# Side-chain substitutions in a minibinder against a bacterial response regulator

A phenylalanine at the start of a helix is the most distinctive residue of this site on the target, a bacterial response regulator with CheY-like receiver and winged-helix DNA-binding domains. All structures and binding outcomes described here were computed, not measured.

Target sequence: MREKYVLLVEDNPDDEELTIVALQENNIGNPVVVVRDGAEALDYLLGTETPHNLPVVVLLDLKLPKISGLEVLRRLRDHERTKFLPVVVLTSSREEEDRIQSYSLGANSYVRKPVDFGQFIEAVKQLGLYWLVWNEPPPQK

Starting 67-residue binder: SRERRRRLFRRLKRMQYSLIFMLLIILRMLRRGGPEALRDPETRRRMRRFRERFDEFVRIYEEYQAQ

Structure prediction before any mutation:
């Protein structure tokens, strides 16, 4: 079957379950293929002996055993088959997000894993004003 | 109690994951749709659901803080 699917790269089974449930609750019915480390991810996406159709998007945790998520992203952007593959980075901090941007690795979006409920509430309140206003991103410093 | 605080924490974490993905989807729809996005019934439905779930999340967070 050559159906459209999501690749989730996540070593933590609790975070895997939370992500899958979140996709289901948002009516995303695509199959989810899970790999649990960076080496497995690269083998899946770039392996020559098991050619797979590319996923429609990769949900990529940065903290992975063996090969880190940052290194996975770097290799995907360097490879002709995958350099335009959509990647959503799952990050635990703003510092990780800033590091990826400073390296120009070209992540399509970032999802910050929940580590502080209060900070999340504040961020959504601030963001709400901007996305209710047509095409105005938050001011940059 | 410790047990109630742990149940509220797990509920908040699950809700937060769902809200983050809801927001990601909404923001993508708004970026692709340009001026017409705010008129799109599906986009508007997702925005209403997000607001309802976010308000519930805030209420539960306040209960969690009181534990």
């Amino acid at each position: 079957m050559r159906e459209k699917y999501v690749l989730l790269v996540e070593d933590n089974p609790d975070d895997e379950e939370l992500t899958i449930v979140a996709l289901q609750e948002n009516n995303i019915g695509n199959p989810v293929v899970v790999v649990r480390d960076g080496a497995e991810a690269l083998d899946y996406l770039l392996g020559t002996e098991t050619p797979h159709n590319l996923p429609v998007v990769v949900l990529l945790d940065l903290k992975l055993p063996k090969i880190s998520g940052l290194e996975v992203l770097r290799r995907l952007r360097d490879h002709e088959r995958t350099k335009f593959l959509p990647v959503v980075v799952l990050t635990s901090s703003r510092e990780e997000e800033d590091r990826i941007q400073s390296y120009s690795l070209g992540a399509n979006s970032y999802v910050r894993k929940p580590v502080d409920f209060g900070q999340f509430i504040e961020a959504v309140k601030q963001l709400g004003l901007y996305w209710l206003v047509w095409n105005e991103p938050p001011p940059q410093k | 109690s410790r047990e109630r605080r742990r149940r509220l924490f797990r509920r908040l974490k699950r809700m937060q994951y769902s809200l983050i993905f809801m927001l990601l989807i909404i923001l993508r729809m708004l970026r692709r749709g340009g001026p017409e996005a705010l008129r799109d019934p599906e986009t508007r439905r997702r925005m209403r659901r997000f607001r309802e779930r976010f308000d519930e999340f805030v209420r539960i967070y306040e209960e969690y803080q009181a534990q």

That phenylalanine, the target's Phe117, lay among side chains from the binder's first and third helices. The first helix also reached the target's Leu18 to Asn26 stretch, while the third covered its Ile121 and Val124. Each design was made from, and compared with, the current lead, initially the starting binder.

## Lys13 to Phe and Phe54 to Tyr

This design was predicted to bind far worse. Lys13 had rested on the target's Leu18, and Phe54 on its Ile121, Val124 and Lys125. Burying a hydroxyl there may have been costly, but no reliable complex emerged to explain the result.

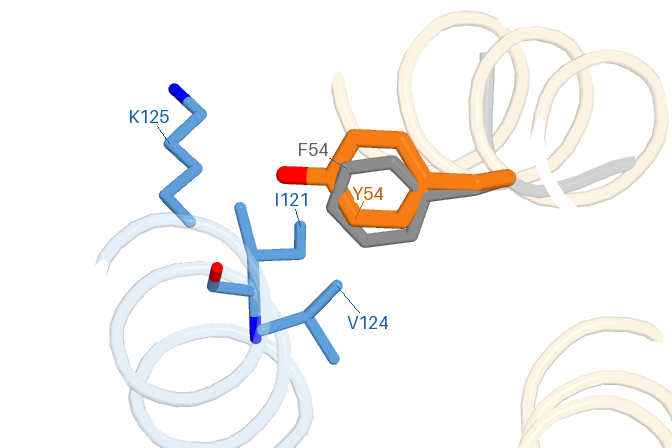
Phe54 to Tyr, overlaid on the earlier pose near target Ile121, Val124 and Lys125, with the old side chain gray, the new one orange and target residues blue. Throughout, dashed lines are the polar contacts of just the one model drawn; the text counts only contacts that most of the models share.

## Lys13 to Met and Ser18 to Tyr

Predicted binding was much weaker, and the binder could not be placed with confidence. Ser18 had formed hydrogen bonds with the target's Glu25 and Asn26, where a bulky ring might not fit, although the lost charge at position 13 could also have mattered.

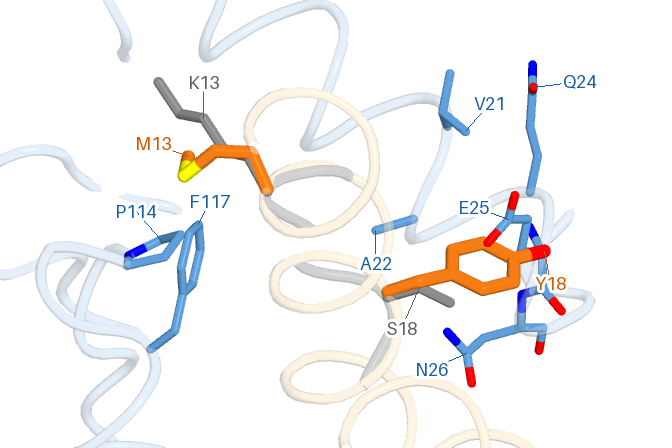
Lys13 to Met and Ser18 to Tyr, overlaid on the earlier pose near target Glu25, Asn26 and Pro114.

## Leu30 to Ile and Pro35 to Phe

The pair was predicted to be neutral and was not retained. Position 30 lost its contact with the target's Trp131, suggesting that it was dispensable, while Phe35, in the second helix, only grazed the target's Trp134.

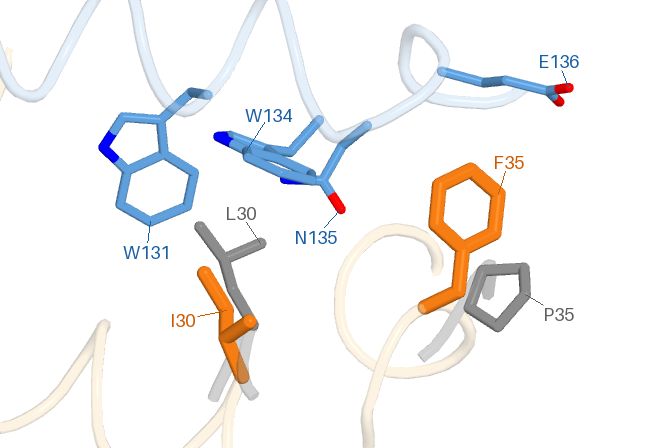
Leu30 to Ile and Pro35 to Phe, with target Trp131 and Trp134.

## Met22 to Tyr and Ile25 to Met

This design underperformed in silico. Tyr22 kept methionine's contact with the target's Asn26, but Met25 merely brushed that residue and lost the target's Ile28. Branched isoleucine may have fitted this edge better, though contacts also shifted elsewhere.

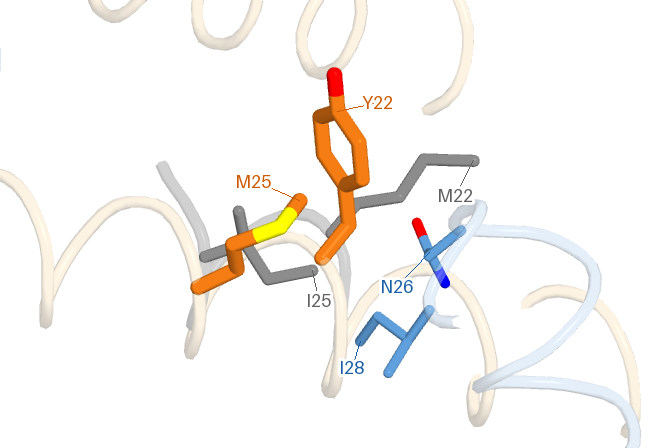
Met22 to Tyr and Ile25 to Met, with target Asn26 and Ile28.

## Arg14 to Tyr and Phe50 to Tyr

These substitutions were predicted to be strongly deleterious. The first removed a salt bridge to the target's Glu25, and the second added a hydroxyl to a ring that had lain against its Val124 and Trp131. Without a dependable pose, the cause remained uncertain.

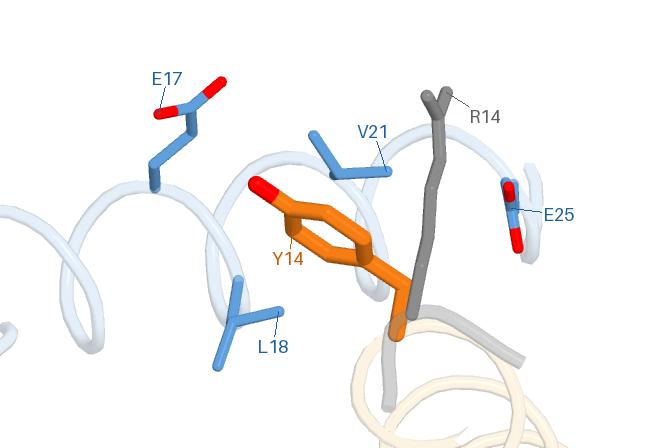
Arg14 to Tyr, with target Leu18, Val21 and Glu25.

## Ile25 to Gly and Pro35 to Glu

Predicted binding was reduced. Position 35 made no lasting target contact in either form, whereas Gly25 gave up the packing against the target's Asn26 and Ile28. Glycine also tends to destabilize helices, making it the likelier cause.

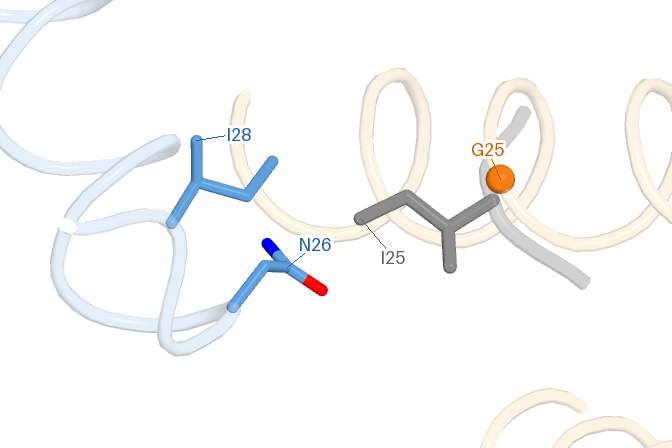
Ile25 to Gly, with target Asn26 and Ile28.

## Leu27 to Gln and Leu30 to Phe

This design outperformed the starting binder in silico and became the current lead. Neither new residue touched the target consistently, and position 30 left the target's Trp131, so their contacts did not explain the gain. Elsewhere, the binder's Leu24 reached the target's Val88.

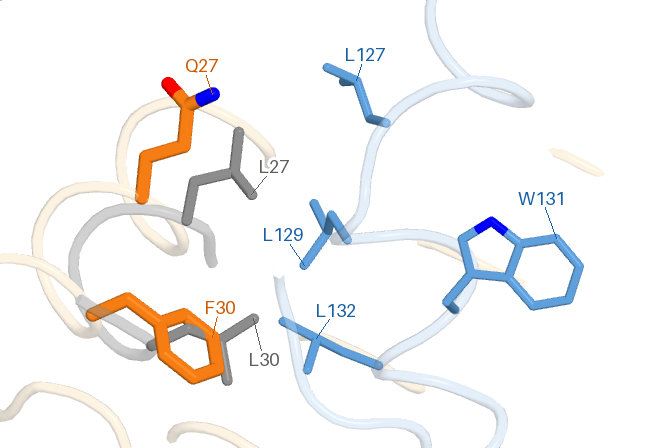
Leu27 to Gln and Leu30 to Phe, with target Leu127, Leu129 and Trp131.

## Lys13 to Glu and Ile25 to Phe

The design was predicted to bind worse. Phe25 preserved isoleucine's partners, but Glu13 retained only the target's Leu18, losing its Pro114. Hydrogen bonds from the binder's Tyr17 and Ser18 to the target's Asp15 and Asn26 also disappeared. A negative charge near Asp15 may have been unfavorable.

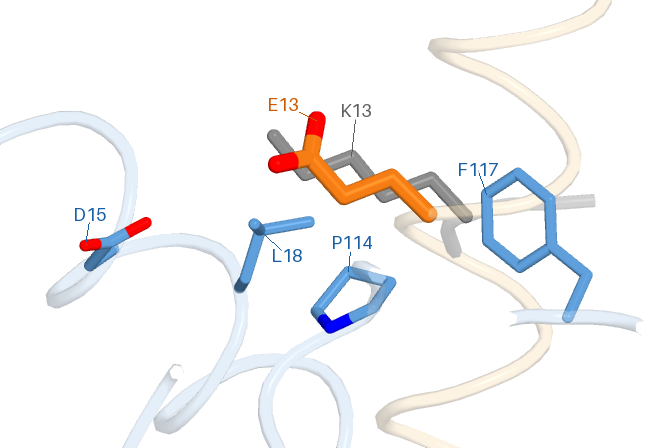
Lys13 to Glu, with target Asp15, Leu18 and Pro114.

## Tyr17 to Met and Ile20 to Ser

Predicted binding was improved, and both substitutions entered the current lead. Met17 gave up tyrosine's hydrogen bond to the target's Asp15 and its contact with Pro114, but reached the target's Ala22 and Val111. Ser20 only skimmed the target's Val111 and Phe120, where isoleucine had packed. The slimmer pair may have let the helix settle closer, as the binder's Phe21 now met Val111 too.

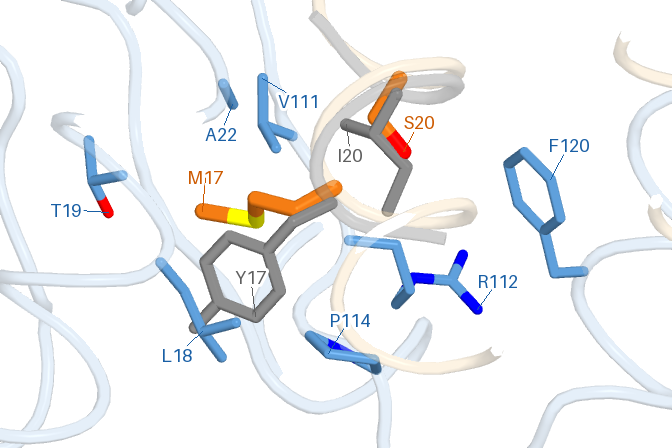
Tyr17 to Met and Ile20 to Ser, with target Ala22, Val111 and Phe120.

## Leu24 to Met

This single substitution was predicted to be beneficial and was carried forward. Met24 kept the target's Ser109 and exchanged its Val88 for Val111. The binder's Gln16, Ser20 and Arg31 gained hydrogen bonds to the target backbone at Lys113, Arg112 and Asn108, respectively. A flexible, unbranched side chain probably allowed the helix to sit more snugly along this strand.

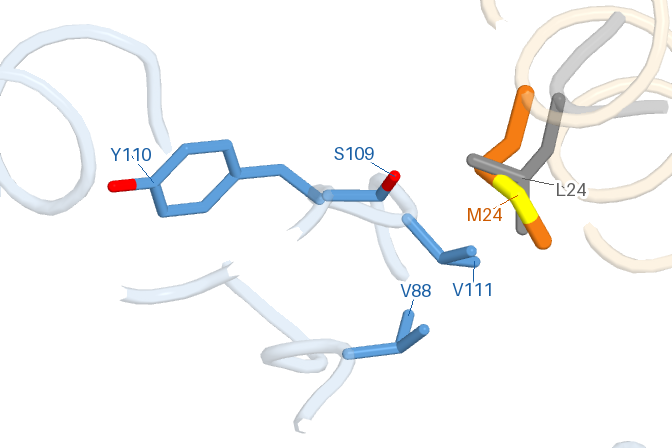
Leu24 to Met, with target Val88, Ser109 and Val111.

## Phe21 to Val and Ile26 to Glu

Predicted binding was weaker. Phe21 had spanned the target's Thr19, Ala22, Leu23, Leu59 and Val111, whereas valine reached only its Ala22 and Asn26. Glu26 newly touched the target's Trp131, but probably could not compensate for an underfilled hydrophobic pocket.

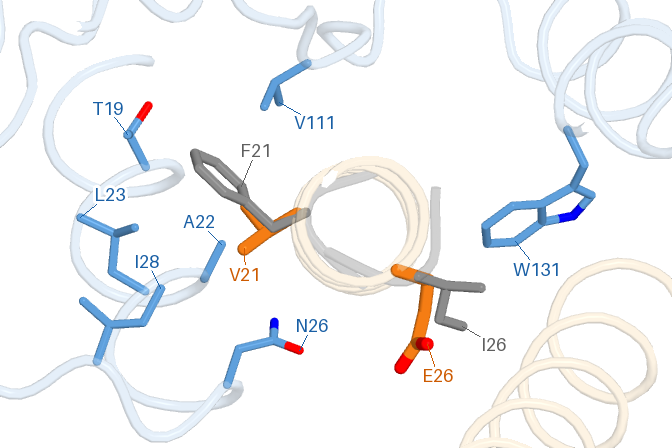
Phe21 to Val and Ile26 to Glu, with target Ala22, Leu23, Val111 and Trp131.

## Met17 to Tyr and Tyr61 to Leu

This design underperformed severely in silico. The restored Tyr17 hydrogen-bonded to the target's Thr19 but lost its Ala22, and the binder's Gln16 and Arg14 lost their hydrogen bond and salt bridge. Leu61 kept the target's Phe117 but no longer covered its Gly118 and Ile121. Both a crowded first helix and a smaller third-helix contact could have contributed.

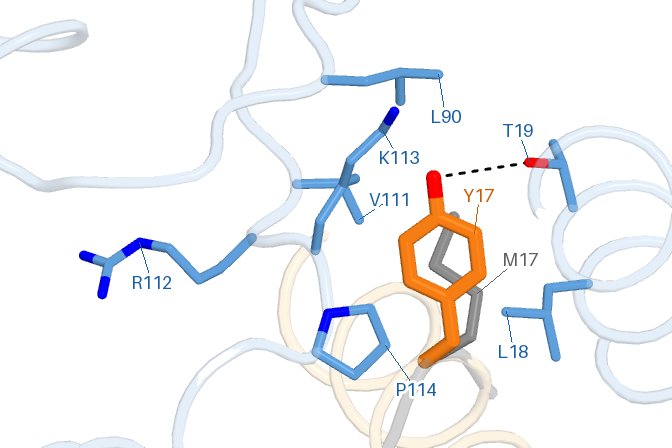
Met17 to Tyr, with target Leu18, Thr19, Val111 and Pro114.

## Arg44 to Lys

Predicted binding was essentially unchanged, and the current lead stood. The substitution conserved charge at a third-helix position that had no stable target contact before or after.

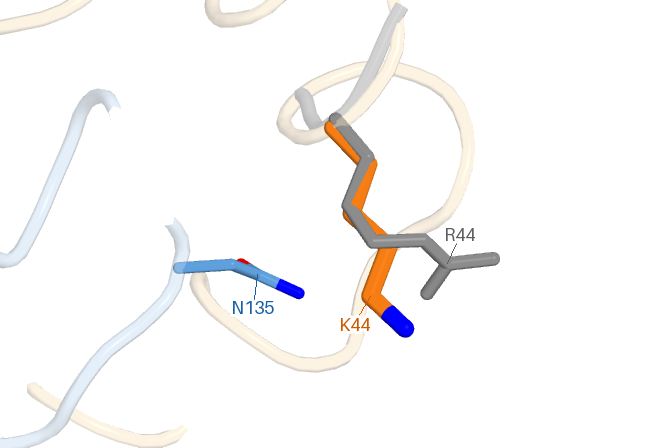
Arg44 to Lys, with target Asn135.

## Phe50 to Tyr and Arg51 to Met

The pair was predicted to be deleterious. Tyr50 added the target's Leu129 to its Val124 contact, while position 51 moved from the target's Trp134 to Leu129 and Tyr130. The binder's Gln16 lost its bond to the target backbone, suggesting that the new packing came at a cost to the first helix.

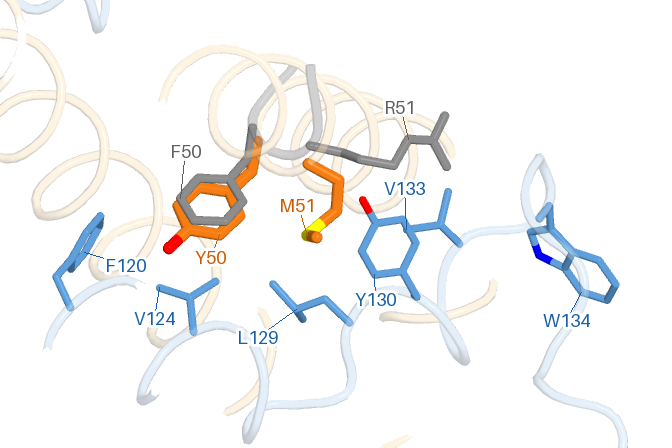
Phe50 to Tyr and Arg51 to Met, with target Val124, Leu129, Tyr130 and Trp134.

## Phe9 to Trp and Arg46 to Gln

These substitutions were predicted to be neutral and were not adopted. Trp9 lay against the target's Phe117 as phenylalanine had, and position 46 stayed off the interface. The binder's Arg14 lost its salt bridge to the target's Glu25, which therefore seemed inessential here.

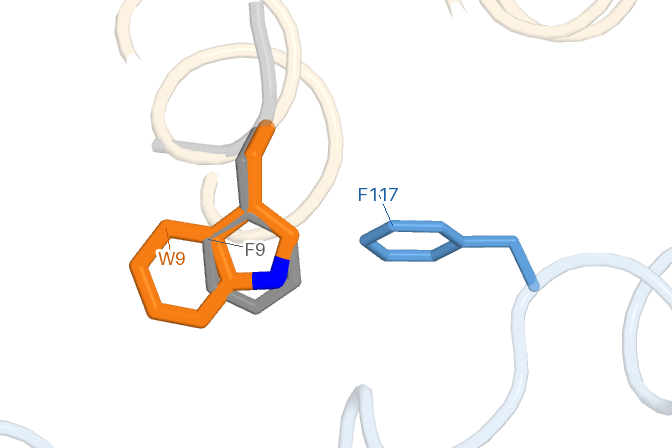
Phe9 to Trp, with target Phe117.

## Phe54 to Val and Val58 to Thr

This design was predicted to bind worse. Val54 held the target's Val124 but lost its Phe120 and Ile121, and the more polar Thr58 scarcely met Ile121. Together they probably left this hydrophobic face poorly covered.

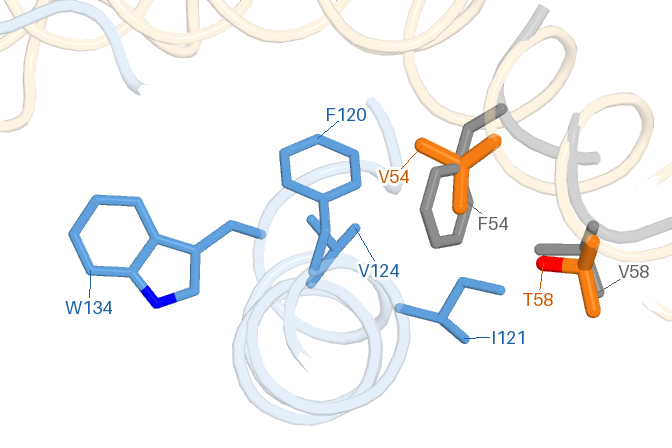
Phe54 to Val and Val58 to Thr, with target Phe120, Ile121 and Val124.

## What the predictions favor

The best design combined Tyr17 to Met, Ile20 to Ser, Leu24 to Met, Leu27 to Gln and Leu30 to Phe. It was predicted to bind far better than the starting binder, with a confidently modelled interface.

Final sequence: SRERRRRLFRRLKRMQMSLSFMLMIIQRMFRRGGPEALRDPETRRRMRRFRERFDEFVRIYEEYQAQ

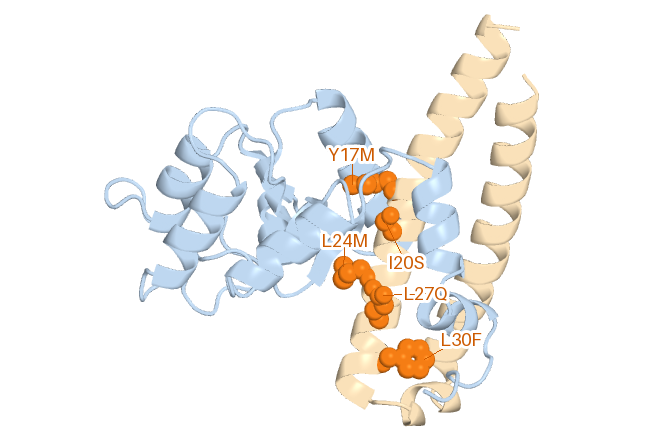
The final complex, with the target pale blue, the binder pale orange and substituted side chains as orange spheres.

On the first helix, the predictions favored flexible methionines at 17 and 24 and a large ring at 21, all converging on the target's Val111. A small polar residue at 20 joined Gln16 and Arg31 in hydrogen bonding to the target backbone. On the third helix, aromatic residues at 50, 54, 57 and 61, with Val58, covered the target's Phe117, Phe120, Ile121 and Val124. Of the retained substitutions, only Met24 was tested alone.

The predictions argued against shrinking binder residues 21, 54 or 61, placing tyrosine at 50 or 54, and replacing Lys13, Ser18 or Ile25, although each warning rested on paired substitutions. Overall, they favored broad aromatic coverage of the target's Phe117 helix and slim side chains that let the binder lie close along the Val111 strand.